User: What surface does this binder cover?

Reply: It covers a face of beta strands and a neighbouring glutamate-rich loop on a viral protein described as a bacterial Ig-like domain-containing protein. Every structure and binding effect discussed here is a computer prediction, not a measurement.

User: The target sequence is: MSAIINHAVASGKVGRGQAIQVNGKFDGLAQPHLVTLSLDGKVVEQIYTDQQGYFKAELDSKGLSVGAHTVSYFLEENTEAGQEHTGDIKVRVTK

The starting design, a helical minibinder, is: SPEAEFERFFGEELGPMLRANPVFRGFLARVLARQGLDVPPEDVAAAFADPARREEIRAALRRMSPEARRRFIRNMRILRRMAA

This is the structural model for those sequences.
Amino acid sequence: MSAIINHAVASGKVGRGQAIQVNGKFDGLAQPHLVTLSLDGKVVEQIYTDQQGYFKAELDSKGLSVGAHTVSYFLEENTEAGQEHTGDIKVRVTK
Amino acid sequence: SPEAEFERFFGEELGPMLRANPVFRGFLARVLARQGLDVPPEDVAAAFADPARREEIRAALRRMSPEARRRFIRNMRILRRMAA
Repeated sequence: MSAIINHAVASGKVGRGQAIQVNGKFDGLAQPHLVTLSLDGKVVEQIYTDQQGYFKAELDSKGLSVGAHTVSYFLEENTEAGQEHTGDIKVRVTK
Repeated sequence: SPEAEFERFFGEELGPMLRANPVFRGFLARVLARQGLDVPPEDVAAAFADPARREEIRAALRRMSPEARRRFIRNMRILRRMAA
């Protein structure tokens, strides 16, 4: 496997109580992989990609303060070689 | 050395991680299963606390290639940062 190129985006701005939409793709995957999502350093979701490496999540924004927050992701490799991809996405919560 | 890094991680860091958050228990359970040791995620912390089961876990992790073991340690540390 030569390279896994990730693209993950999230809602740039959400009102409190609206879902933070997270969409991503990890290129070069030949099977589903587990993705761990955290919000401000707290794990909130674990989901599998599809066979093409796409994943989609809706994260609850209830209880978040107005202002800037960080969504982080981690792709768990299921191969013996073990690769992981991680990144951070900025999101703003509005009233 | 890689061996000393593993023994330090295993002896000092892994236990607290397993107690702190179910994400670590799930991740370790999946790694152990690949090495032929089936420990359900809900049993991982208790197994690590038991001396005989802890040595089984150590042996399973030592069956990993050196490269895979280094990545396992790195991945656990990344998850710790994400779950802090």

What happens with p.Arg74Tyr?

Reply: It is predicted to be damaging. Arg74, on binder helix 5, forms a salt bridge with target Glu84, and with tyrosine the complex cannot be modelled confidently. A neutral ring probably cannot replace that charge pairing.

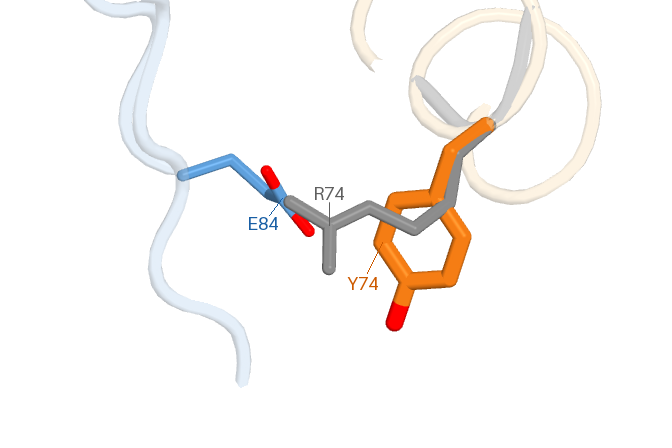
The p.Arg74Tyr swap is overlaid on the starting pose near Glu84, with the old side chain gray, the new one orange and target residues blue. Throughout, dashed lines are the polar contacts of just the one model drawn; the discussion ignores those that don't recur across predictions.

User: And p.Arg30Lys?

Reply: The swap is predicted to be damaging. Arg30, on binder helix 2, pairs with target Glu76, whereas the lysine variant has no reliable placement. Lysine keeps the charge, so arginine's reach and forked hydrogen-bonding tip may matter too.

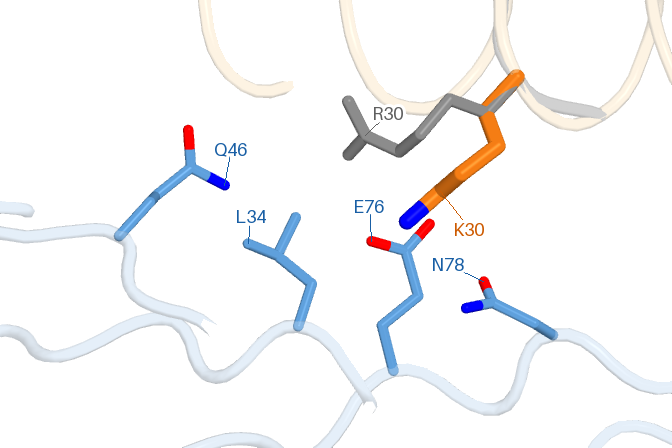
The p.Arg30Lys swap is overlaid on the starting pose near target Glu76 and Asn78.

User: What about p.Arg71Ile?

Reply: That is predicted to be damaging. Arg71, on binder helix 5, rests against target Gly82 and hydrogen-bonds to its backbone. Isoleucine's side chain cannot make that bond, which may explain why the binding mode becomes uncertain.

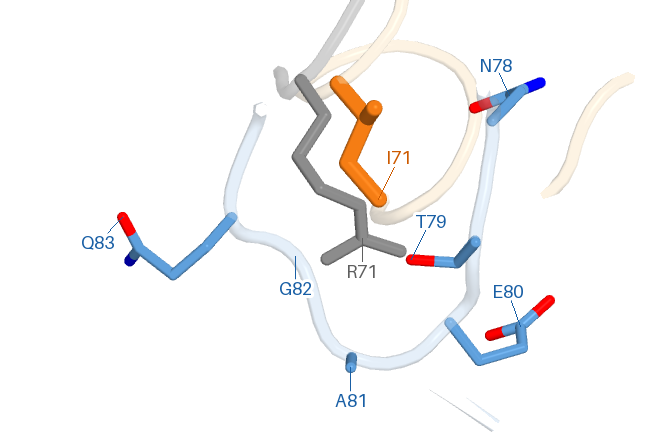
The p.Arg71Ile swap appears beside target Glu80, Ala81 and Gly82.

User: How does p.Leu79Arg fare?

Reply: It is predicted to be damaging. Leu79, on binder helix 5, nestles against target Thr36 and Phe74, and arginine leaves no dependable model of the complex. Burying a charge on this mostly nonpolar patch is probably costly.

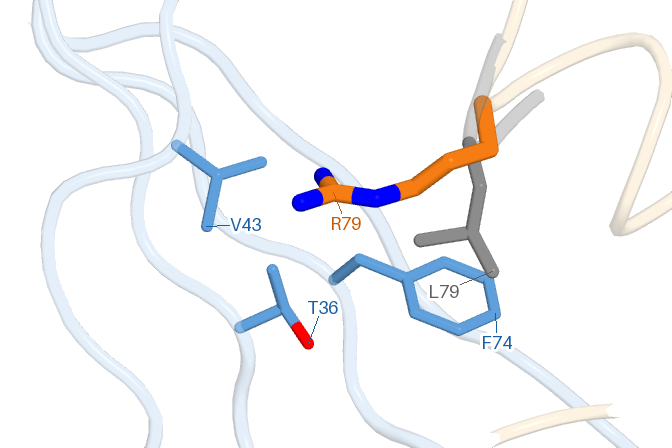
The p.Leu79Arg swap is overlaid on the starting pose near target Thr36, Val43 and Phe74.

User: What does p.Phe27Tyr do?

Reply: It is predicted to be advantageous and becomes the current lead. Either ring, on binder helix 2, lies against target Glu76. Elsewhere, target Glu84 gains a salt bridge from binder Arg71 and a hydrogen bond from binder Asn75. The added hydroxyl may suit this polar loop, though it makes no evident bond itself.

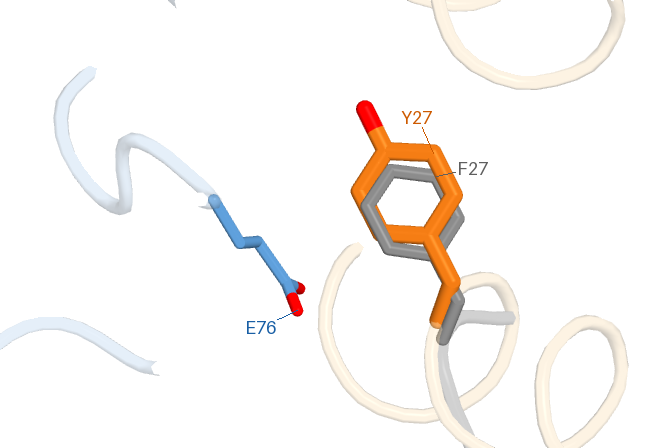
The p.Phe27Tyr swap appears beside target Glu76.

User: And p.Arg30Tyr on that lead?

Reply: The swap is predicted to be severely damaging. Arginine's salt bridge to target Glu76 is no longer possible, and no trustworthy pose emerges. Together with the lysine result, this suggests a preference for arginine itself.

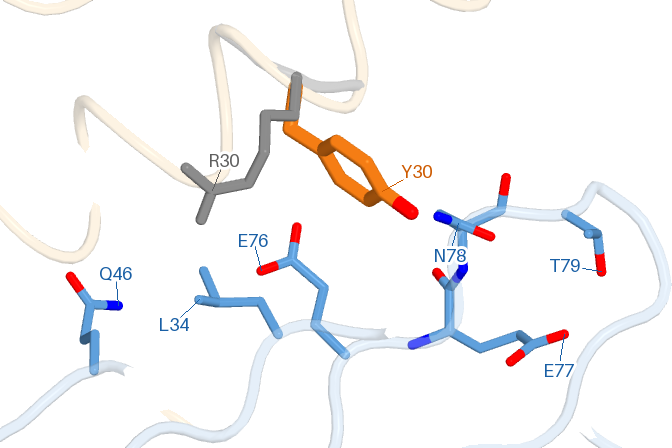
The p.Arg30Tyr swap is overlaid on the lead's pose near target Glu76, Glu77 and Asn78.

User: What about p.Met82Leu?

Reply: It is predicted to be tolerated, with essentially no change, so the current lead keeps methionine. Met82, on binder helix 5, covers target Thr36, Ser38, Ser72, Tyr73 and Phe74, and its backbone hydrogen-bonds to Ser38. Leucine keeps all but the Thr36 contact, as befits a similarly sized hydrophobic residue.

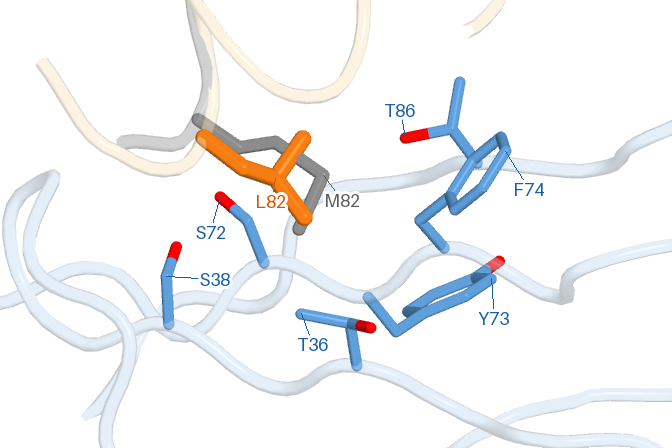
The p.Met82Leu swap appears among target Ser38, Ser72, Tyr73 and Phe74.

User: How does p.Leu79Arg fare with binder Tyr27 present?

Reply: Here it is predicted to be severely damaging. Leucine leans on target Phe74 in this lead, while arginine again leaves the placement unresolved. That strengthens the case for a nonpolar side chain.

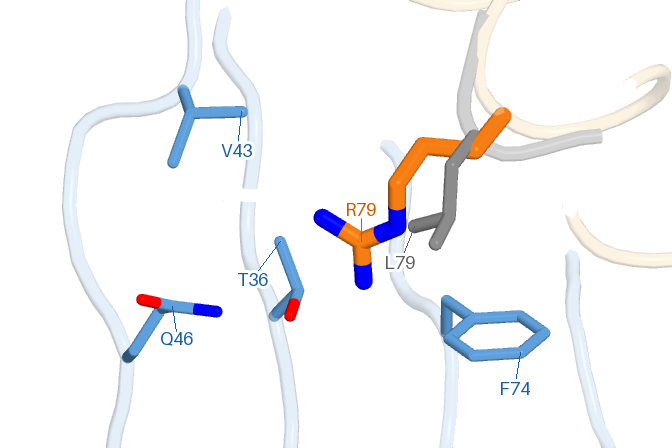
The p.Leu79Arg swap is overlaid on the lead's pose near target Thr36, Gln46 and Phe74.

User: What about p.Asn21His + p.Ala68Arg + p.Met82Phe?

Reply: The combination is predicted to be advantageous, and all three enter the current lead. In a binder loop, His21 reaches target Val43, where asparagine had no lasting contact. On helix 5, Arg68 keeps alanine's contact with target Glu80 and adds a salt bridge to it. Phe82 retains methionine's contacts and adds backbone hydrogen bonds with target Lys42 and Val43. Binder Tyr27 and Asn75 also gain hydrogen bonds to target Glu77. No single swap can take the credit.

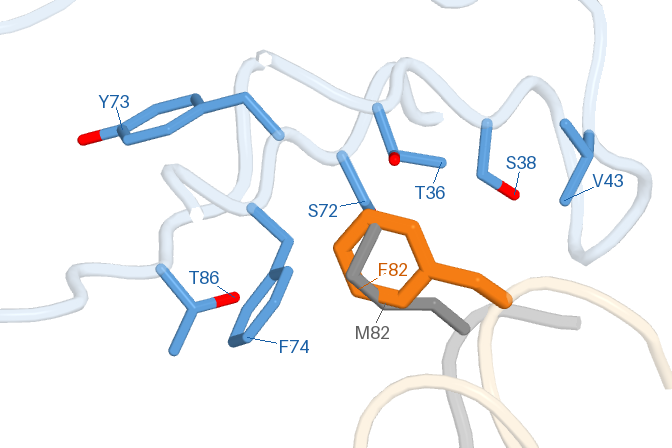
The p.Met82Phe swap appears among target Ser38, Val43, Tyr73 and Phe74.

User: And then p.Phe82Leu?

Reply: It is predicted to be advantageous, so leucine joins the current lead. It covers the same patch, including target Thr36, and keeps the Ser38 hydrogen bond, but loses the backbone bonds to Lys42 and Val43. The contacts do not explain the gain, though a smaller side chain may fit more comfortably.

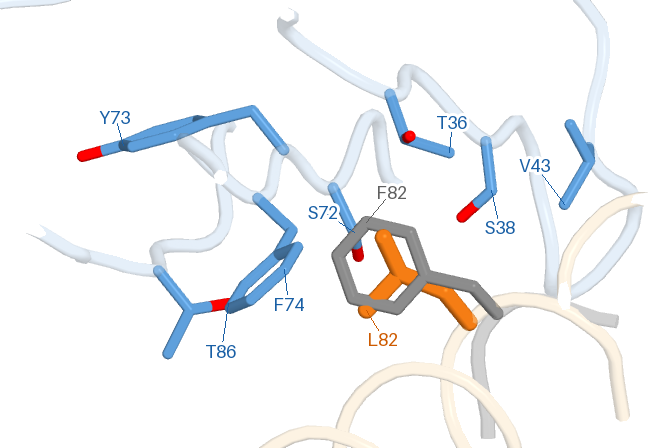
The p.Phe82Leu swap appears among target Thr36, Ser38, Tyr73 and Phe74.

User: What does p.Arg81Glu do?

Reply: This reversal is predicted to be highly damaging. Arg81, on binder helix 5, forms a salt bridge with target Asp88. Glutamate probably repels that aspartate, and no convincing complex is modelled.

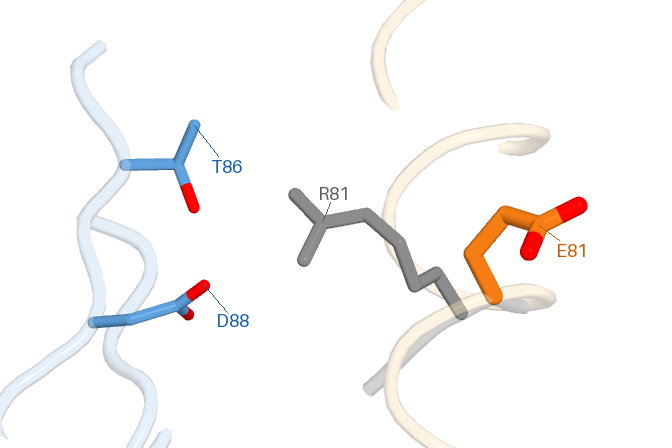
The p.Arg81Glu swap is overlaid on the lead's pose near target Thr86 and Asp88.

User: And p.Arg34Gly + p.Arg71Leu + p.Leu82Trp?

Reply: Together they are predicted to be severely damaging. In the current lead, Arg34 on helix 2 pairs with target Glu77, Arg71 pairs with target Glu84, and Leu82 covers the strand patch. The variant cannot be placed reliably. Lost charges, glycine's weakening of a helix and tryptophan's bulk could each contribute.

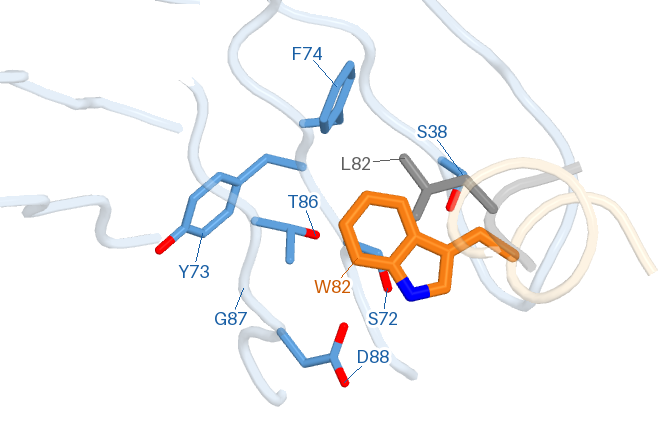
The p.Leu82Trp swap is overlaid on the lead's pose near target Ser72, Phe74 and Asp88.

User: What about p.Leu82Tyr?

Reply: Tyrosine is predicted to be highly damaging. Leucine's fit against the strands around target Phe74 gives way to an uncertain pose. Since phenylalanine is accommodated here, the hydroxyl's extra length or polarity is the likely problem.

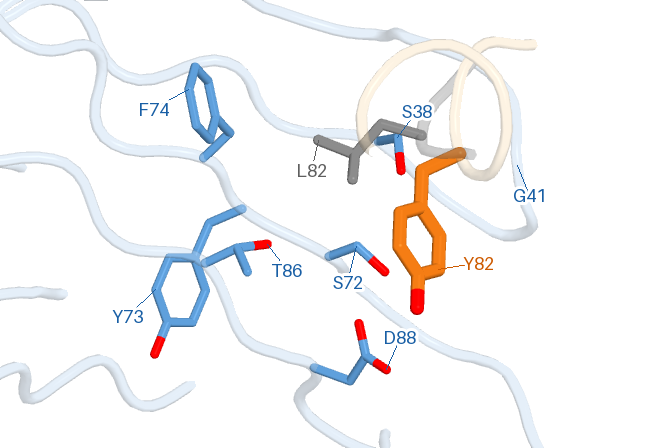
The p.Leu82Tyr swap is overlaid on the lead's pose near target Ser38, Ser72 and Phe74.

User: How does p.Arg54Lys fare?

Reply: It is predicted to be tolerated, with no real change, and the current lead keeps arginine. Neither residue, on binder helix 4, makes a persistent target contact, which probably explains the indifference.

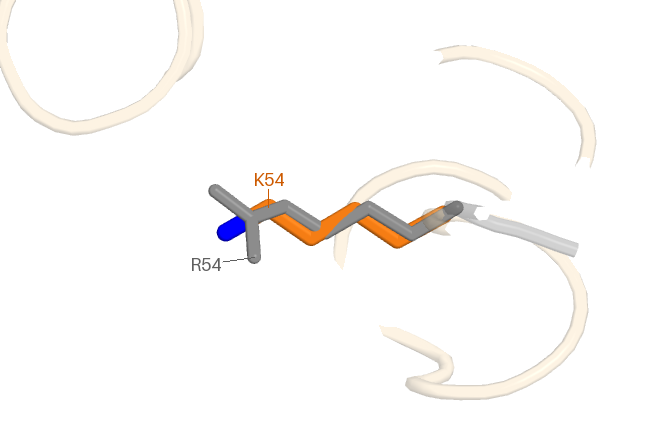
The p.Arg54Lys swap appears with no target residue close enough to draw.

User: And p.Val23Trp + p.Val31Phe + p.Ala83His?

Reply: The set is predicted to be severely damaging. On binder helix 2, Val23 grazes target Thr36 and Gln46, while Val31 has no regular target contact. Ala83, on helix 5, brushes target Gly41 and Val43. The larger residues yield no credible pose, perhaps by crowding the interface or the binder's own fold, but their effects cannot be separated.

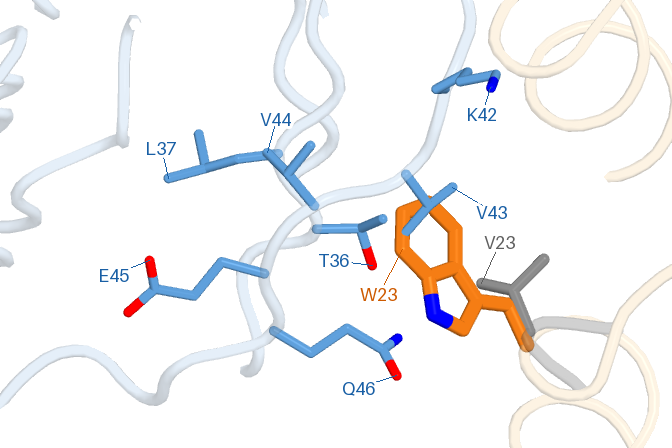
The p.Val23Trp swap is overlaid on the lead's pose near target Thr36, Val43 and Gln46.

User: What happens with p.Arg68Glu?

Reply: It is predicted to be strongly damaging. Arg68 bridges target Glu77 and Glu80, whereas glutamate makes no sustained contact. Binder Tyr27 and Asn75 also let go of Glu77, although Asn75 gains a hydrogen bond to Glu84. Repulsion probably unsettles the acidic loop's wider network.

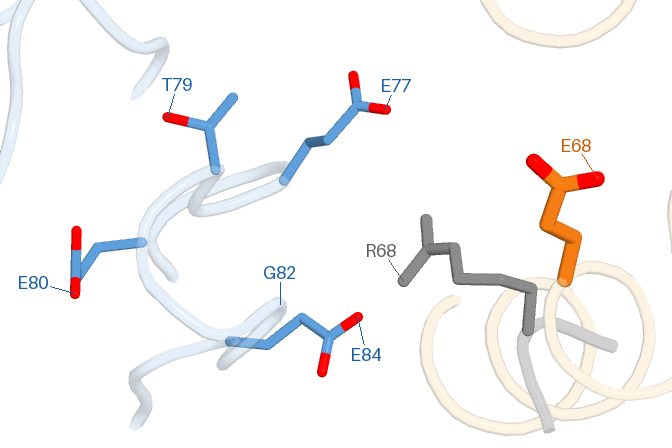
The p.Arg68Glu swap appears near target Glu77, Glu80 and Glu84.

User: What about p.Arg71Gln?

Reply: Glutamine is predicted to be severely damaging. It hydrogen-bonds to target Glu84, but arginine's salt bridge there and its contact with Gly82 disappear. Binder Tyr27 and Arg34 also lose target Glu77. With the isoleucine result, this suggests the position needs both length and positive charge.

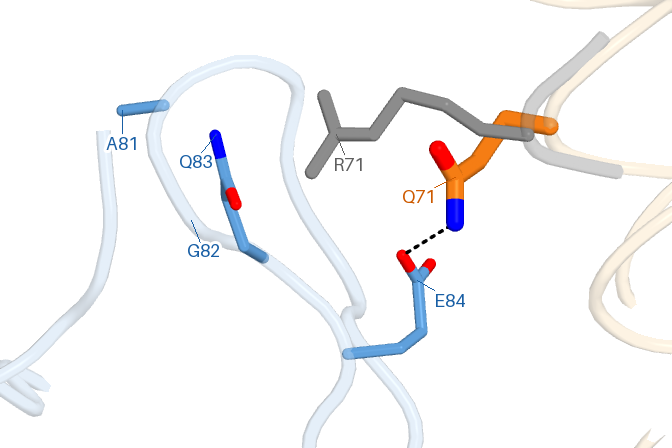
The p.Arg71Gln swap appears near target Gly82, Gln83 and Glu84.

User: And p.Val23Asn?

Reply: It is predicted to be highly damaging. Valine only skims target Thr36 and Gln46, yet asparagine leaves the pose undetermined. Such light contacts do not explain this; valine may help support the binder's own fold.

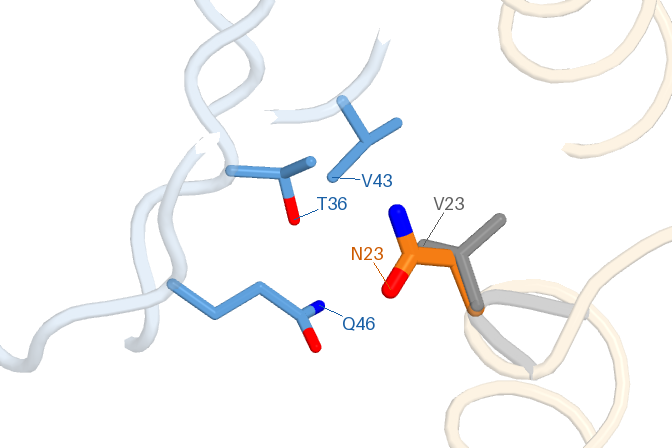
The p.Val23Asn swap is overlaid on the lead's pose near target Thr36, Val43 and Gln46.

User: Which design comes out best?

Reply: The one carrying p.Asn21His + p.Phe27Tyr + p.Ala68Arg + p.Met82Leu. It is predicted to be far better than the start, with a confidently modelled interface.

Its sequence is: SPEAEFERFFGEELGPMLRAHPVFRGYLARVLARQGLDVPPEDVAAAFADPARREEIRAALRRMSPERRRRFIRNMRILRRLAA

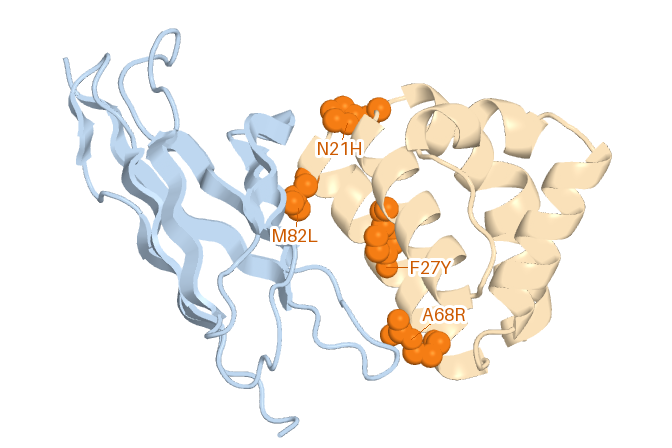
The final complex shows the target in pale blue, the binder in pale orange and the changed side chains as orange spheres.

User: So what does this target want from a binder?

Reply: The predictions favor arginines facing its acidic residues: binder Arg30 at target Glu76, Arg68 at Glu77 and Glu80, Arg71 and Arg74 at Glu84, and Arg81 at Asp88. Binder Arg34 also pairs with Glu77, though it is never tested alone. Tyrosine is preferred to phenylalanine at binder position 27, where it joins Asn75 in hydrogen-bonding to target Glu77.

On the strands around target Phe74, they favor medium-sized hydrophobic side chains, represented by binder Ile78, Leu79 and Leu82. Binder His21 adds an edge contact whose separate value is unknown, and position 23 is best left as valine.

They argue against neutralizing or reversing those interface arginines, substituting lysine at binder position 30, placing arginine at 79, or putting tyrosine at 82.